Scientist: The target is Regulator of ribonuclease activity B from Pseudoalteromonas atlantica: MSTEEQAEWFEFNQETVEALIEDGSDSTKPHTIEYHFAGDDFDVLEKAAVDAFKAGFEVGDAEELMLDDGGTIFCFDAVVERLLDVDLINADTVKLLAIAQKQNVQFDGWGTYFIES

The starting nanobody, numbered sequentially, is: EVQLLESGGGEVQPGGSLRLSCAASGFKFRIYPMSWYRQAPGKQREWVSTISRGGITFYAESVKGRFTISRDNAKNTLYLQMSSLRAEDTAVYYCARISLGGSPSDAPDEDLVWGQGTLVTVKP

Here is the predicted structure of the unmutated complex.
């Protein structure tokens, strides 16, 4: 994991939290944060899912999706409830990037549905 | 105001190429997944391609290997490079912004922001 990659995700996280709050999400309420992982090897991705579970995240079953030029990609989400707080999300991101590097899978950011006040 | 403006459509011979562009404004483009959809006359709108927030690209089977989606976050622009065009690719092509919580492959119309479309015609 490079320092530049981590810094880019921290900037992305800041912008995403700001956009959600600007669009009306209540930052004082817990949000269901879904962190996305992708990989081209099901067994390798399942190992990343186990690591995410051990790190305290809920994990769904890996799903098969259509890929760009190379066939099939597998994806799962690591899910947690957090306040919409960039420091908490950055701390999660550090852990999840480390898991992605260890297992040679791709961390692809996160999403959530906003929660109105 | 959120706006998506497509351009680059036109007439082309079978086997030809076109590059579509979608200029985005009014939102933080780089944090959203972005998609192309198309609608042929008399048919329902169908998904063509998506590029995720992290840059992962997905394609419908009918365009795989022929179309390439890309984005330029500095210019707030989404692209679709189309090659090896066929008559069945004739459609109005739409740029779409996917919601931050939505699925890239099955987003309801109410969760998407749409452009006005650009017509691609592949001569028979």
């Amino acid at each position: 994991m490079s320092t530049e990659e981590q810094a880019e995700w921290f900037e992305f996280n800041q912008e995403t939290v700001e956009a959600l709050i600007e669009d009306g999400s209540d930052s004082t309420k817990p949000h269901t944060i879904e962190y996305h992982f992708a990989g081209d090897d099901f067994d390798v991705l399942e190992k990343a899912a186990v690591d995410a579970f051990k790190a305290g995240f809920e994990v769904g079953d890996a799903e098969e999706l259509m890929l760009d030029d190379g066939g099939t990609i597998f994806c799962f989400d690591a899910v947690v409830e957090r306040l919409l707080d960039v420091d908490l999300i950055n701390a999660d991101t550090v852990k999840l990037l480390a898991i992605a590097q260890k297992q040679n899978v791709q961390f692809d950011g996160w999403g959530t549905y906003f929660i109105e006040s | 105001e959120v706006q998506l403006l497509e351009s680059g459509g036109g007439e082309v011979q079978p086997g030809g190429s076109l590059r579509l562009s979608c200029a985005a404004s009014g939102f933080k483009f780089r944090i959203y997944p972005m998609s192309w959809y198309r609608q042929a006359p008399g048919k329902q709108r169908e998904w063509v391609s998506t590029i995720s927030r992290g840059g992962i690209t997905f394609y419908a089977e009918s365009v795989k290997g022929r179309f390439t989606i890309s984005r330029d976050n500095a210019k707030n622009t989404l692209y679709l490079q189309m090659s090896s065009l066929r008559a069945e690719d004739t459609a109005v092509y739409y740029c779409a912004r996917i919601s931050l919580g939505g699925s890239p492959s099955d987003a309801p119309d109410e969760d998407l922001v749409w452009g006005q479309g650009t017509l691609v015609t592949v001569k028979p």

Colleague: All structures and binding effects here come from computation rather than measurement.

Scientist: What does F58Y, in the binder's CDR2, do?

Colleague: The starting design has no reliable placement on the target, so Phe58 has no known partners. The edit ranks about the same and is dropped. The added hydroxyl alone leaves the placement unsettled.

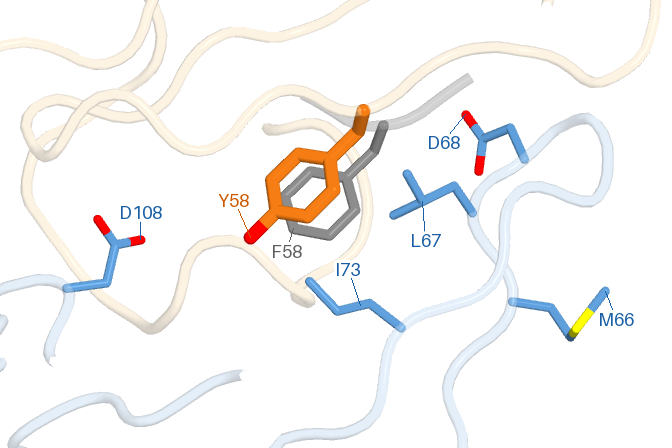
F58Y near target Leu67, Ile73 and Asp108, with the old side chain gray, the new one orange and target residues blue. Throughout, dashed lines are the polar contacts of just the one model drawn; the discussion ignores those that don't recur across predictions.

Scientist: And K28H/G102L, in CDR1 and CDR3?

Colleague: Neither old residue has known partners. The pair scores below the parent, and with the pose still uncertain, no contacts explain why.

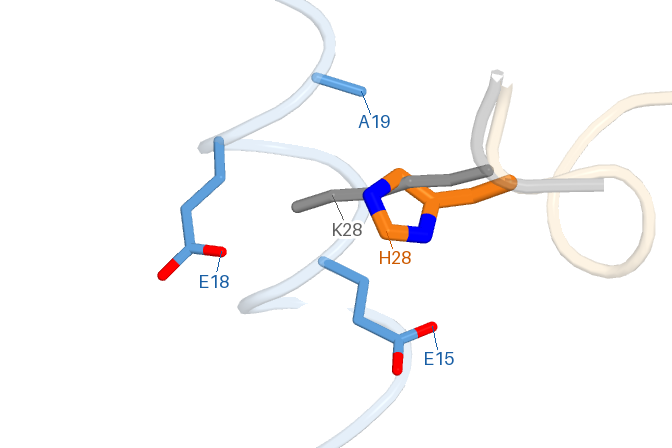
K28H beside target Glu15, Glu18 and Ala19.

Scientist: What about R30S/Y32L, both in CDR1?

Colleague: Again the old contacts are unknown. The predicted effect is negative, and no dependable pose emerges to suggest a cause.

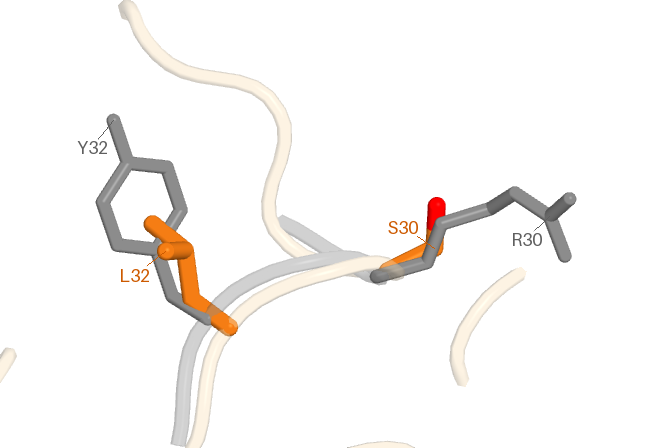
R30S/Y32L, with the old binder laid onto the new pose and no target residue close enough to draw.

Scientist: Suppose the step is K28R/F58Y?

Colleague: Lys28 and Phe58 have no assignable contacts. This design ranks better and becomes the parent. It has a defined pose, with binder Arg28 forming salt bridges to the target's helical Glu18 and Glu22, and Tyr58 resting against target Leu65 and Cys75. Since F58Y alone makes no difference, K28R seems to matter here, alone or with the tyrosine, though the bridges need not be the reason.

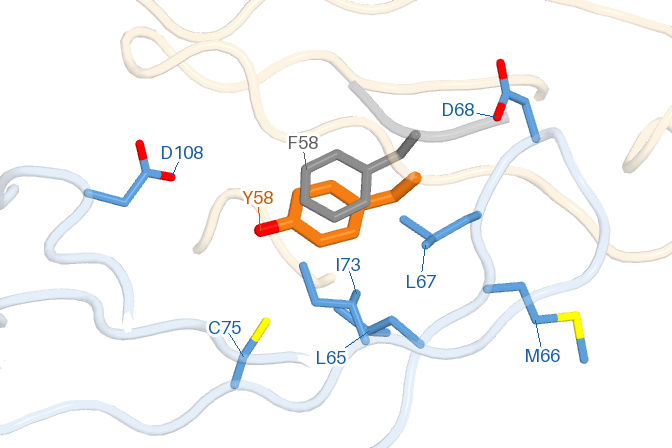
F58Y among target Leu65, Ile73, Cys75 and Asp108.

Scientist: Next is R30N/I56H/S105L, one edit in each CDR.

Colleague: Binder Arg30 pairs with target Glu11 and Glu15 and touches Phe12. Ile56 lies against target Gln106 and Asp108, and Ser105 against target Leu65. The step is predicted to bind better, and all three edits carry forward. In a shifted pose, Asn30 hydrogen-bonds to target Glu15, and His56 to Gln106 and Asp108, while Leu105 only grazes target Ala38, Leu65 and Ile73. Binder Tyr58 also gains a hydrogen bond to Asp108. Polar partners may suit this polar strand, but no single edit can take the credit.

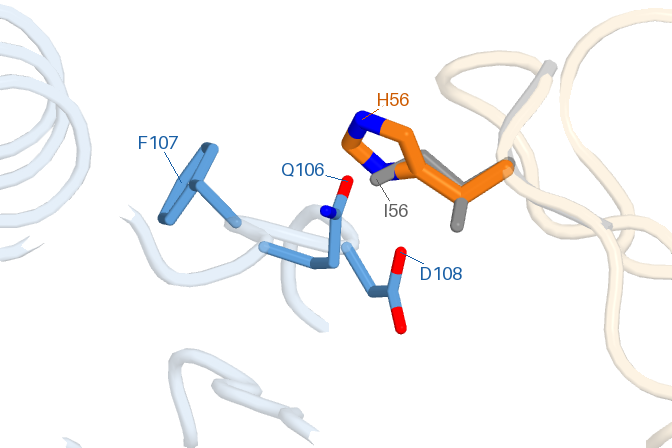
I56H by target Gln106, Phe107 and Asp108, with the old binder laid onto the new pose.

Scientist: How does N30R/H56V/L105P fare?

Colleague: It replaces those hydrogen-bonding residues, Asn30 and His56, and the lightly touching Leu105. It ranks worse. The pose moves, Arg30 pairs with target Glu15, and Pro105 meets target Leu65. Val56 touches target Gln106 and Asp108 without hydrogen bonding, and binder Tyr58 loses its bond to Asp108. Those losses may outweigh the new salt bridge.

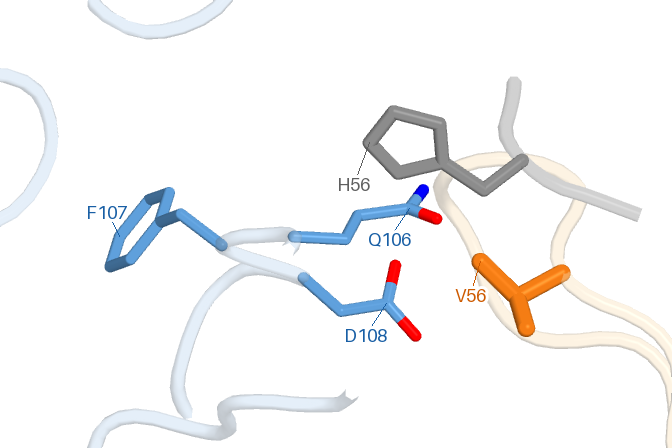
H56V beside target Gln106, Phe107 and Asp108.

Scientist: And N30R/H56V/G102V?

Colleague: Asn30 and His56 start with the same bonds, and binder Gly102 skims target Glu34, His36 and Tyr113. The result scores below the parent. Arg30 bridges to target Glu11 and Glu15, and Val102 leans on Tyr113, but binder positions 56 and 58 again lose their hydrogen bonds to Asp108. That shared loss is a plausible cause, although both steps also share N30R.

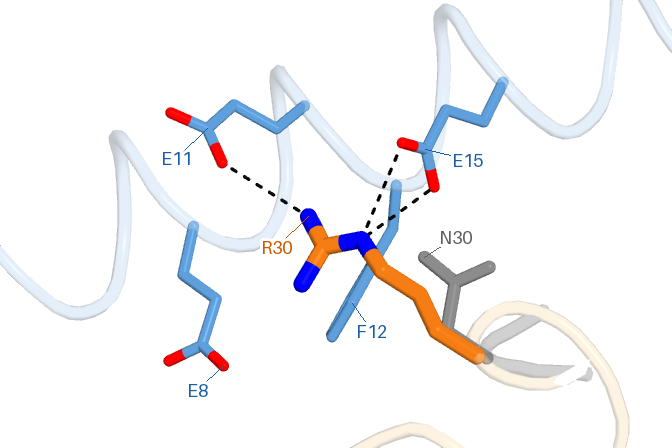
N30R near target Glu11, Phe12 and Glu15.

Scientist: What happens with S52Y/G101Q/G102F?

Colleague: Ser52, in CDR2, sits against target Asp108 and hydrogen-bonds to it. Both CDR3 glycines lightly touch the target around Tyr113. The design is predicted to bind far worse, and its placement becomes uncertain. Three larger side chains may crowd the interface, but their effects cannot be separated.

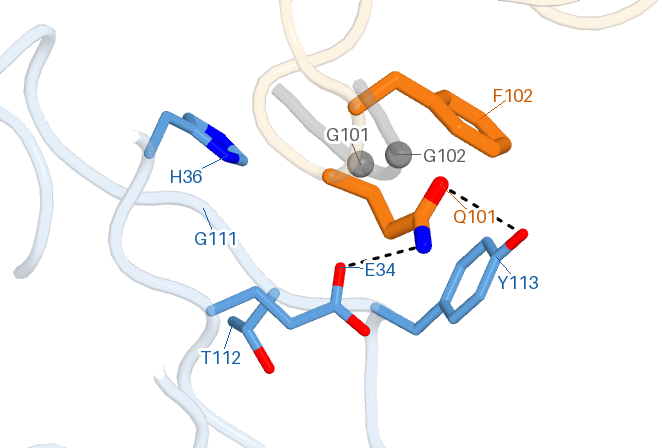
G101Q/G102F near target Glu34, His36, Thr112 and Tyr113.

Scientist: What does R28T do alone?

Colleague: Arg28 holds salt bridges to target Glu18 and Glu22. The predicted effect is about neutral, so the parent stays. Thr28 just brushes target Ala19, while binder His56 gains a hydrogen bond to the backbone of target Phe107. The bridges appear dispensable in this parent, or their loss is offset.

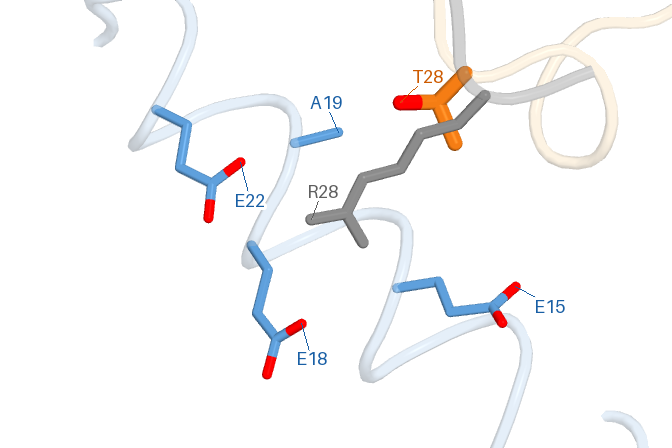
R28T beside target Glu18, Ala19 and Glu22.

Scientist: And R28N?

Colleague: The same two bridges are at stake. It ranks about level with the parent and is not kept. Asn28 hardly reaches target Glu15, and the bond from His56 to target Phe107 appears again. This suggests that position 28 needs no positive charge with the rest of this interface in place.

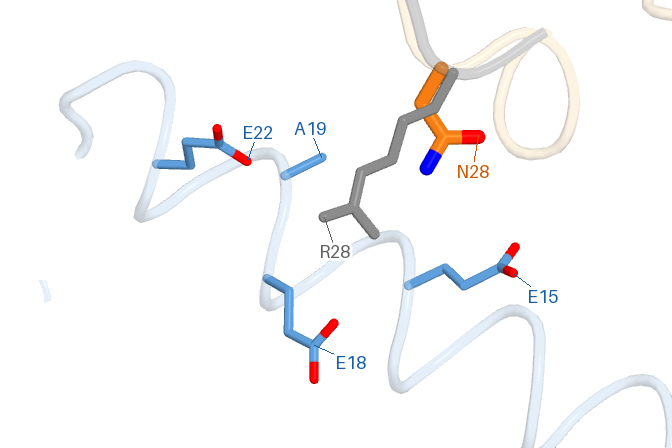
R28N beside target Glu15, Glu18 and Glu22.

Scientist: How about R53Y/H56V/G101S?

Colleague: Arg53, in CDR2, touches target Trp9 and hydrogen-bonds to Thr16 and the Trp110 backbone. Binder His56 bonds to target Gln106 and Asp108, and Gly101 grazes target Thr112 and Tyr113. The step scores far below the parent, with no reliable pose. Removing two hydrogen-bonding side chains together may be responsible, though no new contacts are available to show it.

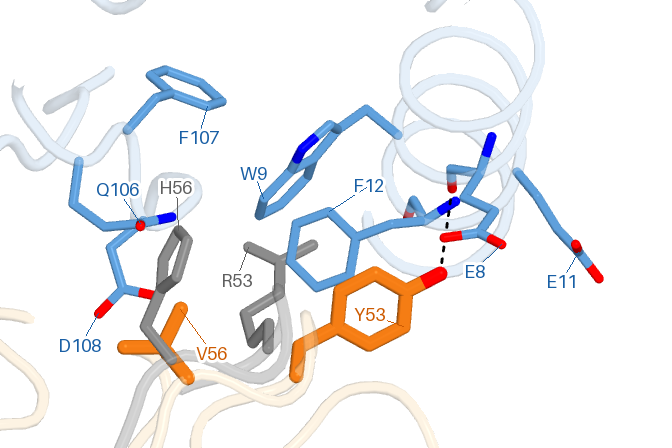
R53Y/H56V near target Trp9, Phe12, Gln106 and Asp108.

Scientist: What comes of R28K/H56I/P104A?

Colleague: Arg28 has its two bridges, His56 its two hydrogen bonds, and Pro104 in CDR3 rests on target His36. The predicted effect is negative. In a shifted pose, Lys28 keeps only the bridge to target Glu18, Ile56 lies against target Ile73, Gln106 and Asp108 without hydrogen bonds, and Ala104 makes no lasting contact. Given the tolerance at 28, the other two edits are likelier causes.

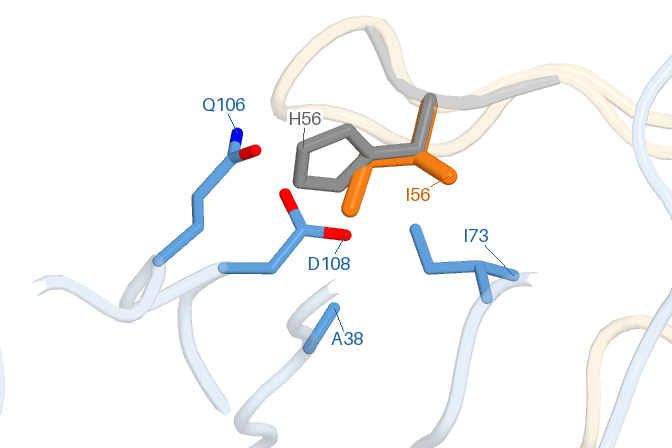
H56I by target Ile73, Gln106 and Asp108, with the old binder laid onto the new pose.

Scientist: And R53Q by itself?

Colleague: Arg53 contacts target Trp9, Thr16 and the Trp110 backbone. The edit scores above the parent and is carried forward. Gln53 keeps the backbone hydrogen bond and trades the other contacts for packing against target Phe12 and Gly109. Binder Ile31 now reaches Phe12 too. A shorter, neutral side chain probably fits better between helix and strand while still offering a hydrogen bond.

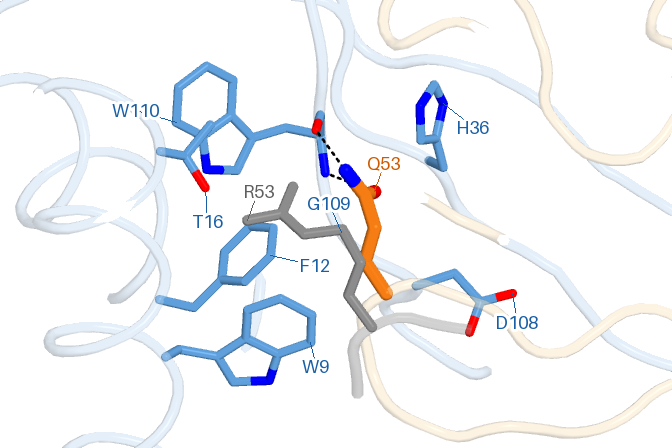
R53Q among target Trp9, Phe12, Gly109 and Trp110.

Scientist: What follows from N30R/S99G/L105P?

Colleague: Asn30 bonds to target Glu15, Ser99 in CDR3 has no stable target partner, and Leu105 skims target Ala38, Leu65 and Ile73. This ranks worse. Arg30 bridges to target Glu11 and Glu15, Pro105 meets Ile73, and Gly99 remains unengaged, while binder Gly102 loses a backbone bond to target Glu34. Glycine and proline may reshape CDR3, but the contacts single out no cause.

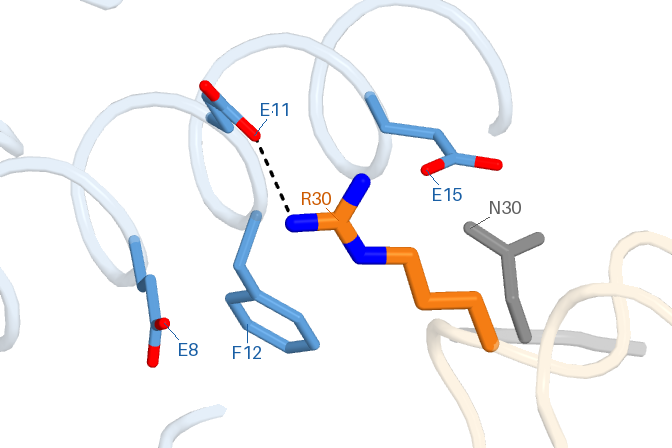
N30R beside target Glu11, Phe12 and Glu15.

Scientist: And I31H/Y58L/L100G?

Colleague: Ile31, in CDR1, nestles against target Phe12, Glu15 and Thr16. Tyr58 touches target Ile73 and bonds to Asp108, and Leu100, in CDR3, shares a backbone hydrogen bond with target Thr112. The predicted effect is strongly negative, and no trustworthy pose remains. Lost packing, the missing hydroxyl and a more flexible CDR3 could each contribute.

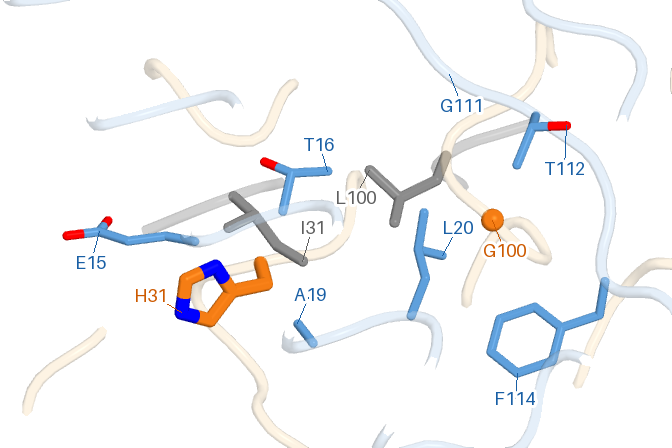
I31H/L100G near target Glu15, Thr16 and Thr112.

Scientist: Which design is best overall?

Colleague: The one carrying K28R/R30N/R53Q/I56H/F58Y/S105L. It is predicted to bind far better than the start, with moderate confidence in its interface: EVQLLESGGGEVQPGGSLRLSCAASGFRFNIYPMSWYRQAPGKQREWVSTISQGGHTYYAESVKGRFTISRDNAKNTLYLQMSSLRAEDTAVYYCARISLGGSPLDAPDEDLVWGQGTLVTVKP

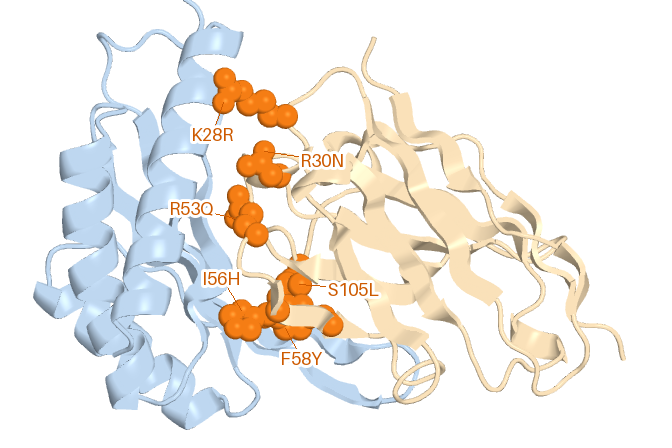
The final complex, with the target pale blue, the binder pale orange and side chains that differ from the start as orange spheres.

Scientist: So what does this target want from a binder?

Colleague: The predictions favor a CDR2 that hydrogen-bonds along the target strand from Gln106 to Trp110. Binder Ser52, His56 and Tyr58 converge on target Asp108, and neutral Gln53 reaches the Trp110 backbone. Against the target helix, they favor hydrophobic Ile31 and polar Asn30, while position 28 accepts threonine or asparagine once the pose is established. CDR3 adds backbone bonds from Leu100 and Gly102 to target Thr112 and Glu34, with Pro104 against target His36.

They disfavor valine or isoleucine at binder position 56, bulky residues at 52, 101 and 102, and arginine at 30 despite its salt bridges, though all these warnings come from combined edits. Acidic as this surface is, the predictions favor well-placed hydrogen bonds and a close fit over added positive charge.